A tryptophan sits just ahead of a short β-strand at the binding site of the target, a leucine-rich repeat-containing N-terminal plant-type domain-containing protein from the BOP clade. The binder is a 73-residue minibinder.

Target sequence: MFMPKSPMDTLHFSCIQIAIALLLFTHANSTTEGSTSALHPNDAIPSCVAGEKSALLAFRAGLSDPANLLSSWKGDDCCRWKGVYCSNRTGHVVKLDLRGDESRQMLAGNISSSLLGLDHLRYLDLSCNSFDKIQMPEFMGSLHQLRYLDLSASLFIGRIPPQLGNLSNLWYLNLGSDE

Starting binder sequence: MEEDFNKKFPSVHEFLKAAIEFASQREGAQLFFEPEDNVIIFKHGGKKIKYELVFNPDDGSVELKEDIEELPQ

This is the structural model for those sequences.
Amino acid sequence: MFMPKSPMDTLHFSCIQIAIALLLFTHANSTTEGSTSALHPNDAIPSCVAGEKSALLAFRAGLSDPANLLSSWKGDDCCRWKGVYCSNRTGHVVKLDLRGDESRQMLAGNISSSLLGLDHLRYLDLSCNSFDKIQMPEFMGSLHQLRYLDLSASLFIGRIPPQLGNLSNLWYLNLGSDE
Amino acid sequence: MEEDFNKKFPSVHEFLKAAIEFASQREGAQLFFEPEDNVIIFKHGGKKIKYELVFNPDDGSVELKEDIEELPQ
């Protein structure tokens, strides 16, 4: 990440800047994917694990996505879906990056416990979305492989669930807002 | 806050669990863990408290060092 991160002062602007940086990062990868990128099809590269694809589709079904942020979630290989990142060795989903962006493309609705089907997940970013009708889900404390959890700036109501304390591998945690 | 002077925890995990439990008791509480600076920030009710984490590499324990500056919010 190029930009210095302000932890609390300009989280509203930080979300905008982080989204811009991520888009530029993704755009650069897309436009230069002819180089050493992992886009080369390989018969030995595992495809999306079917149970994890099902978990992701169930998770999508619980969301409200009026801006079609998840429009790329089509086809047989969930490892090609925007925001879904898989292990090159096993095909398991290891990272889910669904940070909202500056265009106000924000997810809402419910966060389904179907995410528990991603039992190799190490990175979860649901920041900068609009989950203003639900609390942070208690079940996230059962994603035992998580190392990175960002739920910031997503308008969750209520209290931080104590079950998040069960995440014994966590190295990064952001449960804040831009206040 | 001044919950504990020189509070010690046997590991980062035990510290984070305690911090999350503390924050979970307060509606609207916010919690950041900033790994680059070994800092945790707690915000609630317009108040902000910053703790520095001091790691003991010999046993993996963690000690809190409270920020001596109270920031008005």

All structures and outcomes here are computed rather than measured, and real binding may differ. Mutations are made in the binder, and each variant derives from and is compared with the template, the best design so far.

## Variant 1: position 35

The mutation is proline 35 to lysine, in a loop where the proline rests against target Trp171. The modeled complex suggests that this greatly tightens binding, and the variant becomes the template.

Lys35 keeps the contact and adds a backbone hydrogen bond to Trp171. The pose shifts, bringing binder Phe33 against target Leu173 and binder Glu34 against target Tyr172. Proline lacks an amide hydrogen, so replacing it plausibly extends the pairing between the two backbones.

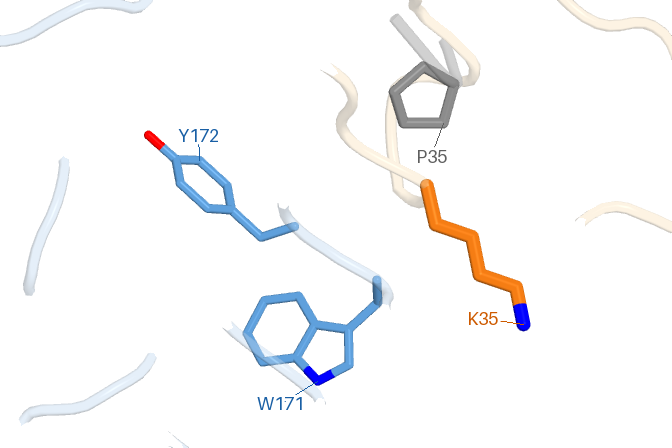
Proline 35 to lysine is shown near target Trp171 and Tyr172, with the old side chain gray, the new one orange and target residues blue. These views use one predicted model apiece and draw its polar contacts as dashes; the text goes by what most predictions agree on, which may be fewer bonds.

## Variant 2: positions 27, 31 and 35

This variant changes glutamate 27 to phenylalanine, leucine 31 to glutamate and lysine 35 to threonine. Glu27 touches target Gly158 and forms a salt bridge with Arg159, while Leu31 and Lys35 pair with the target backbone at Leu175 and Trp171. Predicted engagement with the target fades sharply, and the template stays.

No reliable pose emerges. Losing the salt bridge or placing a charge near hydrophobic target residues could contribute.

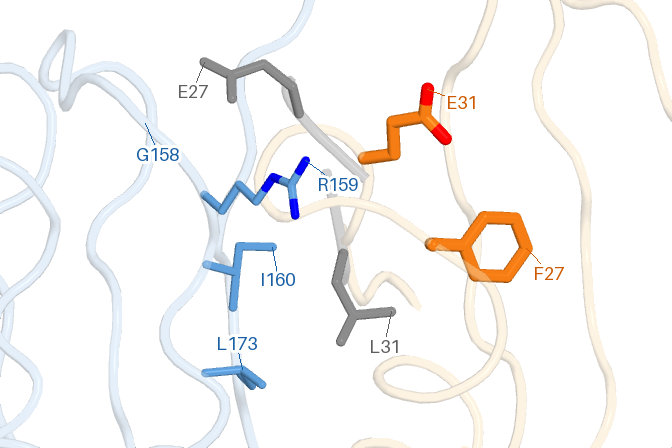
Leucine 31 to glutamate and glutamate 27 to phenylalanine are overlaid on the template pose near target Gly158, Arg159, Ile160 and Leu173.

## Variant 3: positions 31 and 33

The mutations are leucine 31 to phenylalanine and phenylalanine 33 to isoleucine. Both original residues hydrogen-bond to the target strand, and Phe33 also lies against target Trp171 and Leu173. The variant is predicted to be a much worse binder than the template and is dropped.

The model cannot place it confidently. Both replacements are hydrophobic, which suggests that shape matters at one or both positions.

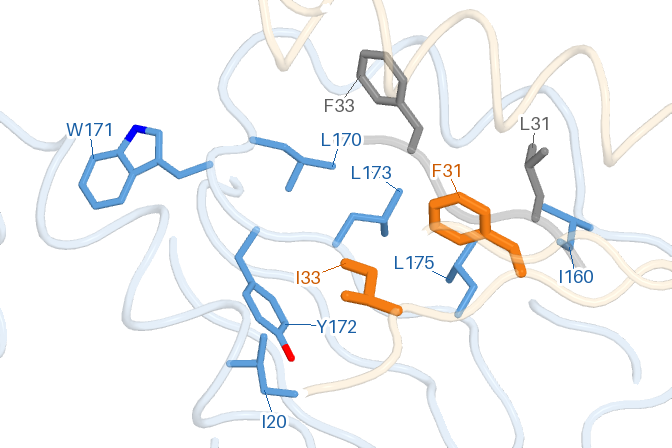
Leucine 31 to phenylalanine and phenylalanine 33 to isoleucine are shown with target Trp171, Tyr172, Leu173 and Leu175.

## Variant 4: positions 31, 34 and 35

Leucine 31 to asparagine accompanies glutamate 34 to leucine and lysine 35 to arginine. The original residues contact target Leu175, Tyr172 and Trp171, respectively. Taken together, the mutations appear to strongly disfavor binding in the model, and none is kept.

The binding geometry is again uncertain. Loss of Leu31, shared with the previous two variants, is a possible but unisolated cause.

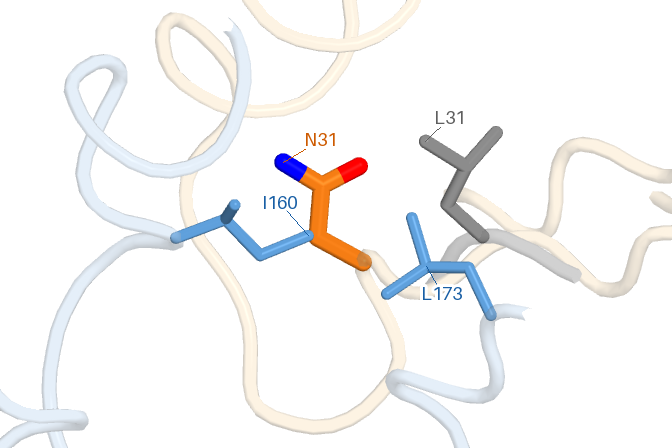
Leucine 31 to asparagine is overlaid on the template pose beside target Ile160 and Leu173.

## Variant 5: position 32

Phenylalanine 32 to asparagine replaces a strand residue lying against target Tyr172 and Asn174. The modeled complex suggests that this loosens binding, so Phe32 stays.

Asn32 only grazes target Leu173 and Asn174. A short polar side chain probably cannot cover the surface that the aromatic ring does.

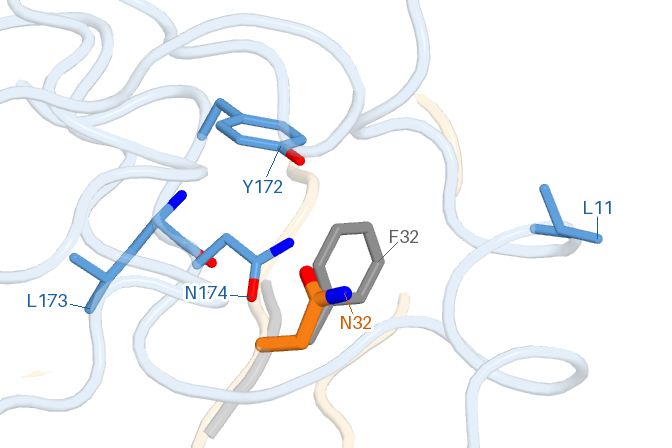
Phenylalanine 32 to asparagine is shown with target Tyr172, Leu173 and Asn174.

## Variant 6: position 35

Lysine 35 to glycine removes the side chain of a residue that both touches target Trp171 and bonds to its backbone. Predicted engagement remains about steady, and the template keeps lysine.

Gly35 loses the packing but preserves the hydrogen bond, while a few contacts shift elsewhere. This suggests that the gain in variant 1 comes from the backbone more than from lysine's charge or length.

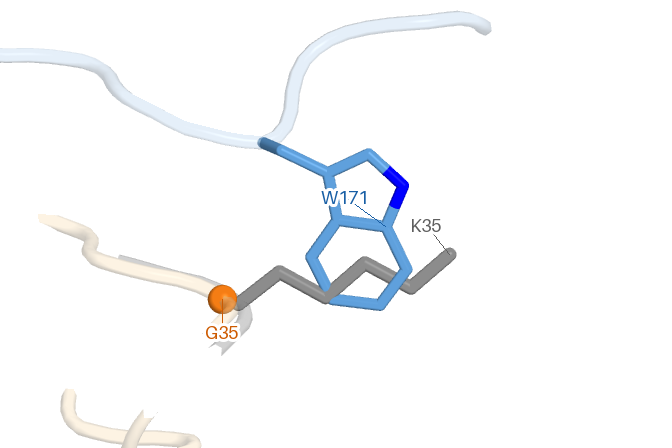
Lysine 35 to glycine is shown beside target Trp171.

## Variant 7: position 24

The mutation is serine 24 to aspartate, where the binder's first helix meets target Pro162. The variant is computed to be a far worse binder than the template and is set aside.

Asp24 still touches Pro162, but binder Glu27 loses its salt bridge to target Arg159. The added carboxylate may repel Glu27 and be costly to bury against a nonpolar ring.

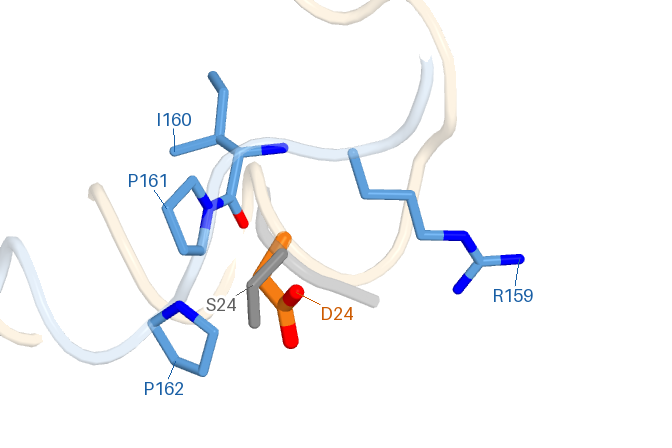
Serine 24 to aspartate is shown with target Arg159, Ile160, Pro161 and Pro162.

## Variant 8: positions 37 and 38

Aspartate 37 to threonine and asparagine 38 to lysine lie where a loop enters the binder's second strand. Neither original residue contacts the target consistently. As a pair, the mutations appear to favor binding in the model, and both enter the template.

The new residues also lack persistent target contacts, so contacts do not explain the gain.

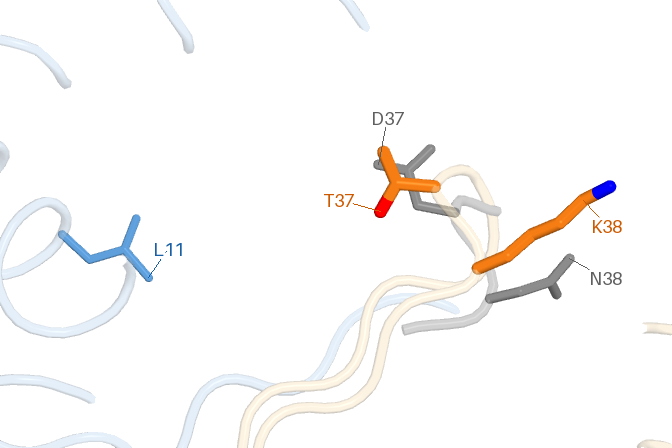
Aspartate 37 to threonine and asparagine 38 to lysine are shown with target Leu11.

## Variant 9: positions 20, 24 and 33

This variant changes isoleucine 20 to phenylalanine, serine 24 to methionine and phenylalanine 33 to valine. Ile20 nestles among target Pro162, Leu164, Gly165 and Leu173. Ser24 meets target Pro162, and Phe33 contacts target Trp171 and Leu173. The model suggests that binding loosens greatly, and the template stands.

No dependable pose is found. The larger helix residues may crowd Pro162, and valine may fall short of Trp171, but these effects cannot be separated.

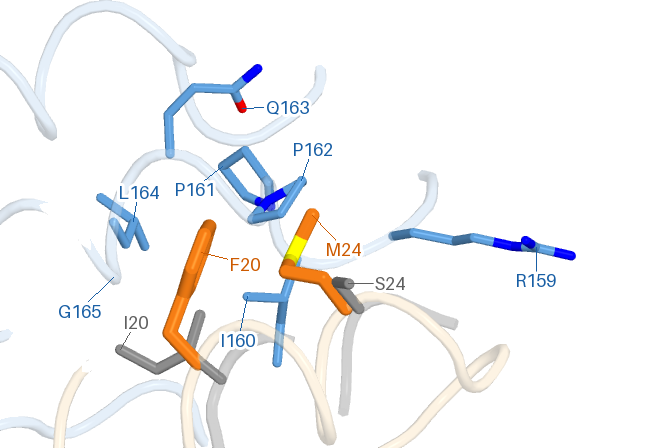
Isoleucine 20 to phenylalanine and serine 24 to methionine are overlaid on the template pose near target Pro162, Leu164 and Gly165.

## Variant 10: position 34

Glutamate 34 to glutamine neutralizes a strand residue resting on target Tyr172. Engagement is expected to remain about steady, and the template is unchanged.

Gln34 makes the same contact, which therefore seems not to need a negative charge.

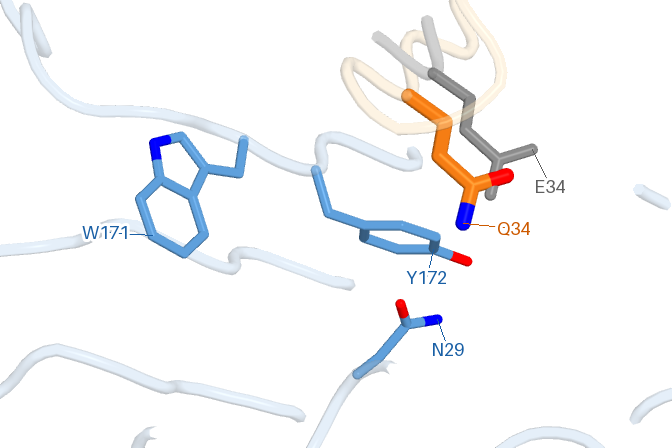
Glutamate 34 to glutamine is shown with target Trp171 and Tyr172.

## Variant 11: positions 8, 37 and 38

The mutations are lysine 8 to leucine, threonine 37 to lysine and lysine 38 to arginine, all at positions without lasting target contacts. The variant is predicted to bind about as well as the template, which is retained.

The replacements make no lasting contacts either, which may explain the tolerance.

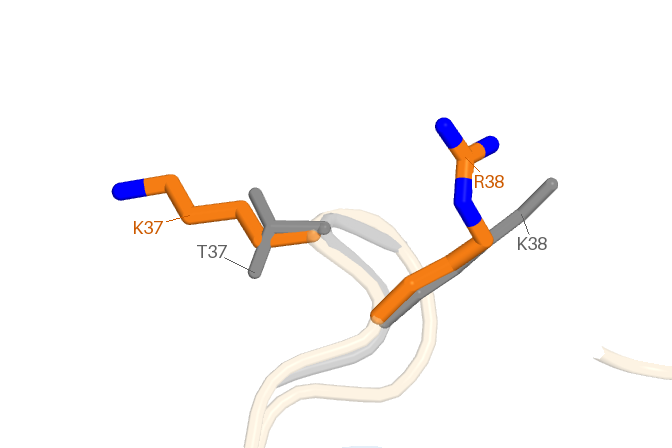
Threonine 37 to lysine and lysine 38 to arginine are shown, with no target residue close enough to draw.

## Variant 12: positions 16, 17 and 31

Leucine 16 to glutamine and lysine 17 to glutamine, both in the helix, accompany leucine 31 to glycine. The original residues contact target Leu170, Gly165 and Leu175, respectively. Together, the mutations appear to strongly disfavor binding in the model and are discarded.

The binder has no trustworthy placement. Glycine may destabilize the pairing strand, and Gln16 may weaken hydrophobic packing against target Leu170.

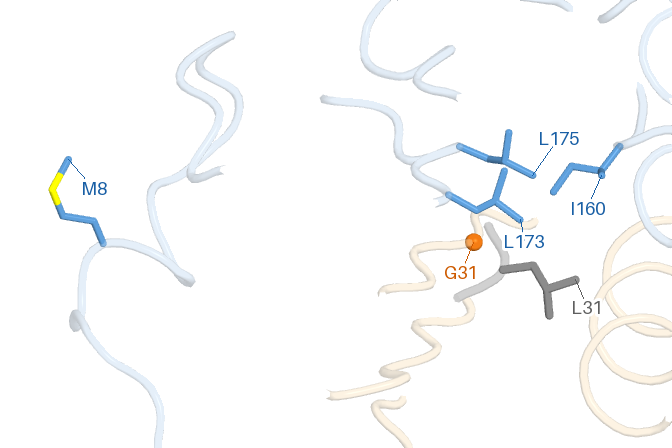
Leucine 31 to glycine is shown with target Ile160, Leu173 and Leu175.

## Variant 13: positions 24, 25 and 41

This variant changes serine 24 to valine, glutamine 25 to aspartate and isoleucine 41 to leucine. Ser24 touches target Pro162, Gln25 brushes target Arg159, and Ile41 has no regular target contact. The modeled complex suggests much looser binding, so the template stays.

Val24 reaches target Ile160 as well as Pro162, while Asp25 and Leu41 add no contacts. Binder His13 gains contact with target Asn166 but, like binder Ile20, loses its interaction with target Gly165. The bulkier valine may displace the helix, although it is not tested alone.

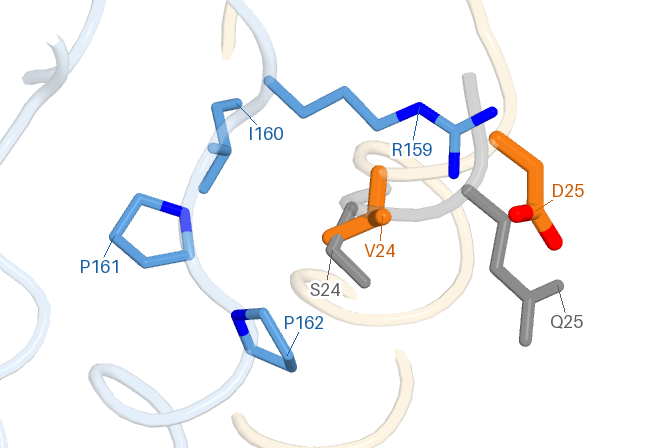
Serine 24 to valine and glutamine 25 to aspartate are shown with target Arg159, Ile160 and Pro162.

## Variant 14: positions 6, 34 and 35

The mutations are asparagine 6 to proline, glutamate 34 to aspartate and lysine 35 to glycine. Asn6 has no stable target contact, whereas Glu34 and Lys35 meet target Tyr172 and Trp171. Predicted engagement intensifies, and this variant becomes the template.

Asp34 keeps its packing, Gly35 keeps its backbone bond, and Pro6 adds no contact. In a shifted pose, binder Val12 meets target Trp171, binder Glu36 hydrogen-bonds to it, and binder Phe33 reaches target Tyr172. Since glycine alone is neutral in variant 6, the gain probably depends on the other mutations or their combination.

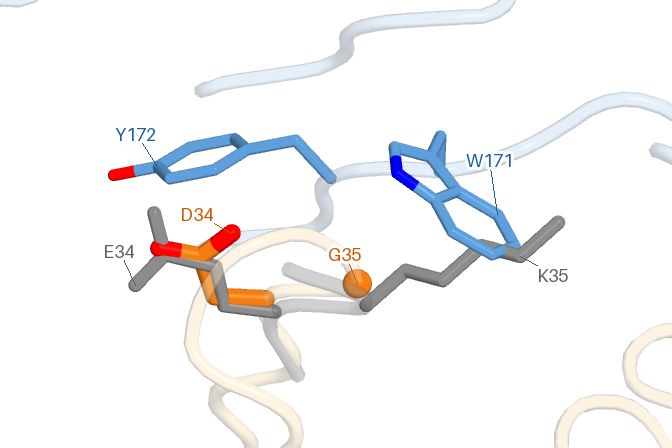
Glutamate 34 to aspartate and lysine 35 to glycine are shown with target Trp171 and Tyr172.

## Variant 15: positions 26 and 36

Arginine 26 to tyrosine and glutamate 36 to asparagine both lie in loops. Arg26 skims target Arg159, and Glu36 rests against and hydrogen-bonds to target Trp171. The variant is predicted to be about as good a binder as the template and is not adopted.

Tyr26 remains peripheral, and Asn36 keeps a hydrogen bond without the packing. A new backbone bond between binder Gly28 and target Gly158 may offset that loss.

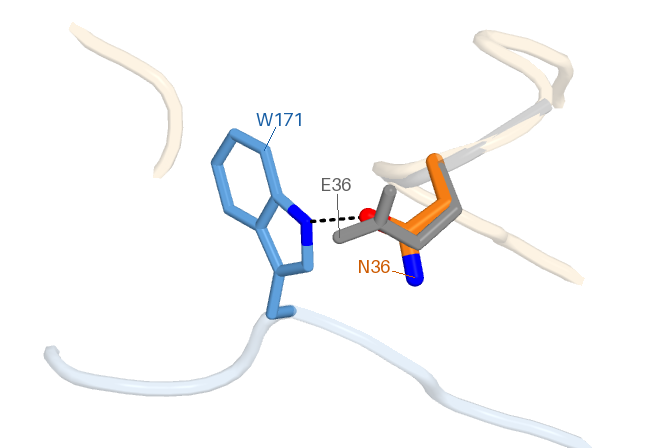
Glutamate 36 to asparagine is shown beside target Trp171, with the template overlaid on the variant's pose.

## Final design and interface preferences

The best design overall is variant 14, predicted to bind far better than the starting design through a confidently modeled interface. Its new residues are Pro6, Asp34, Gly35, Thr37 and Lys38.

Final binder sequence: MEEDFPKKFPSVHEFLKAAIEFASQREGAQLFFDGETKVIIFKHGGKKIKYELVFNPDDGSVELKEDIEELPQ

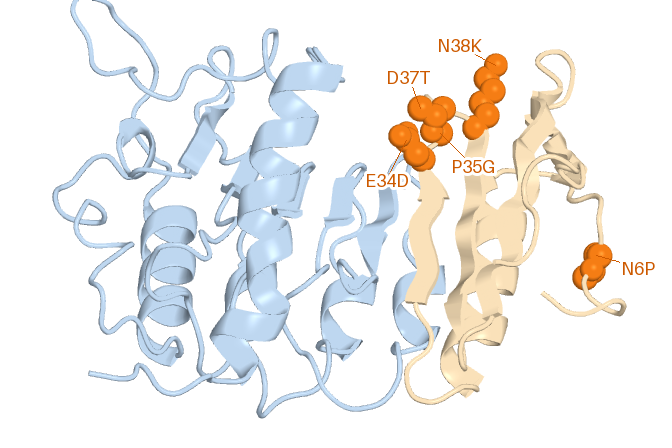
The final complex shows the target in pale blue and the binder in pale orange, with side chains that differ from the start as orange spheres.

The predictions favor a binder whose backbone at positions 31, 33 and 35 pairs with target Leu175, Leu173 and Trp171. Position 35 accepts lysine or glycine, both of which offer an amide hydrogen. Aromatic Phe32 covers target Tyr172 and Asn174, while position 34 accommodates acidic or amide side chains. Binder Val12, Phe33, Glu36 and Phe55 surround target Trp171. Along the helix, the favored design places hydrophobic Leu16 against target Leu170, with Ile20 and small, neutral Ser24 against target Pro162. Just beyond, binder Glu27 pairs with target Arg159.

The predictions argue against proline at 35, asparagine at 32 and aspartate at 24. They also disfavor replacing Leu16, Ile20, Leu31 or Phe33, or placing a larger hydrophobic residue at 24, although that evidence comes only from combined mutations.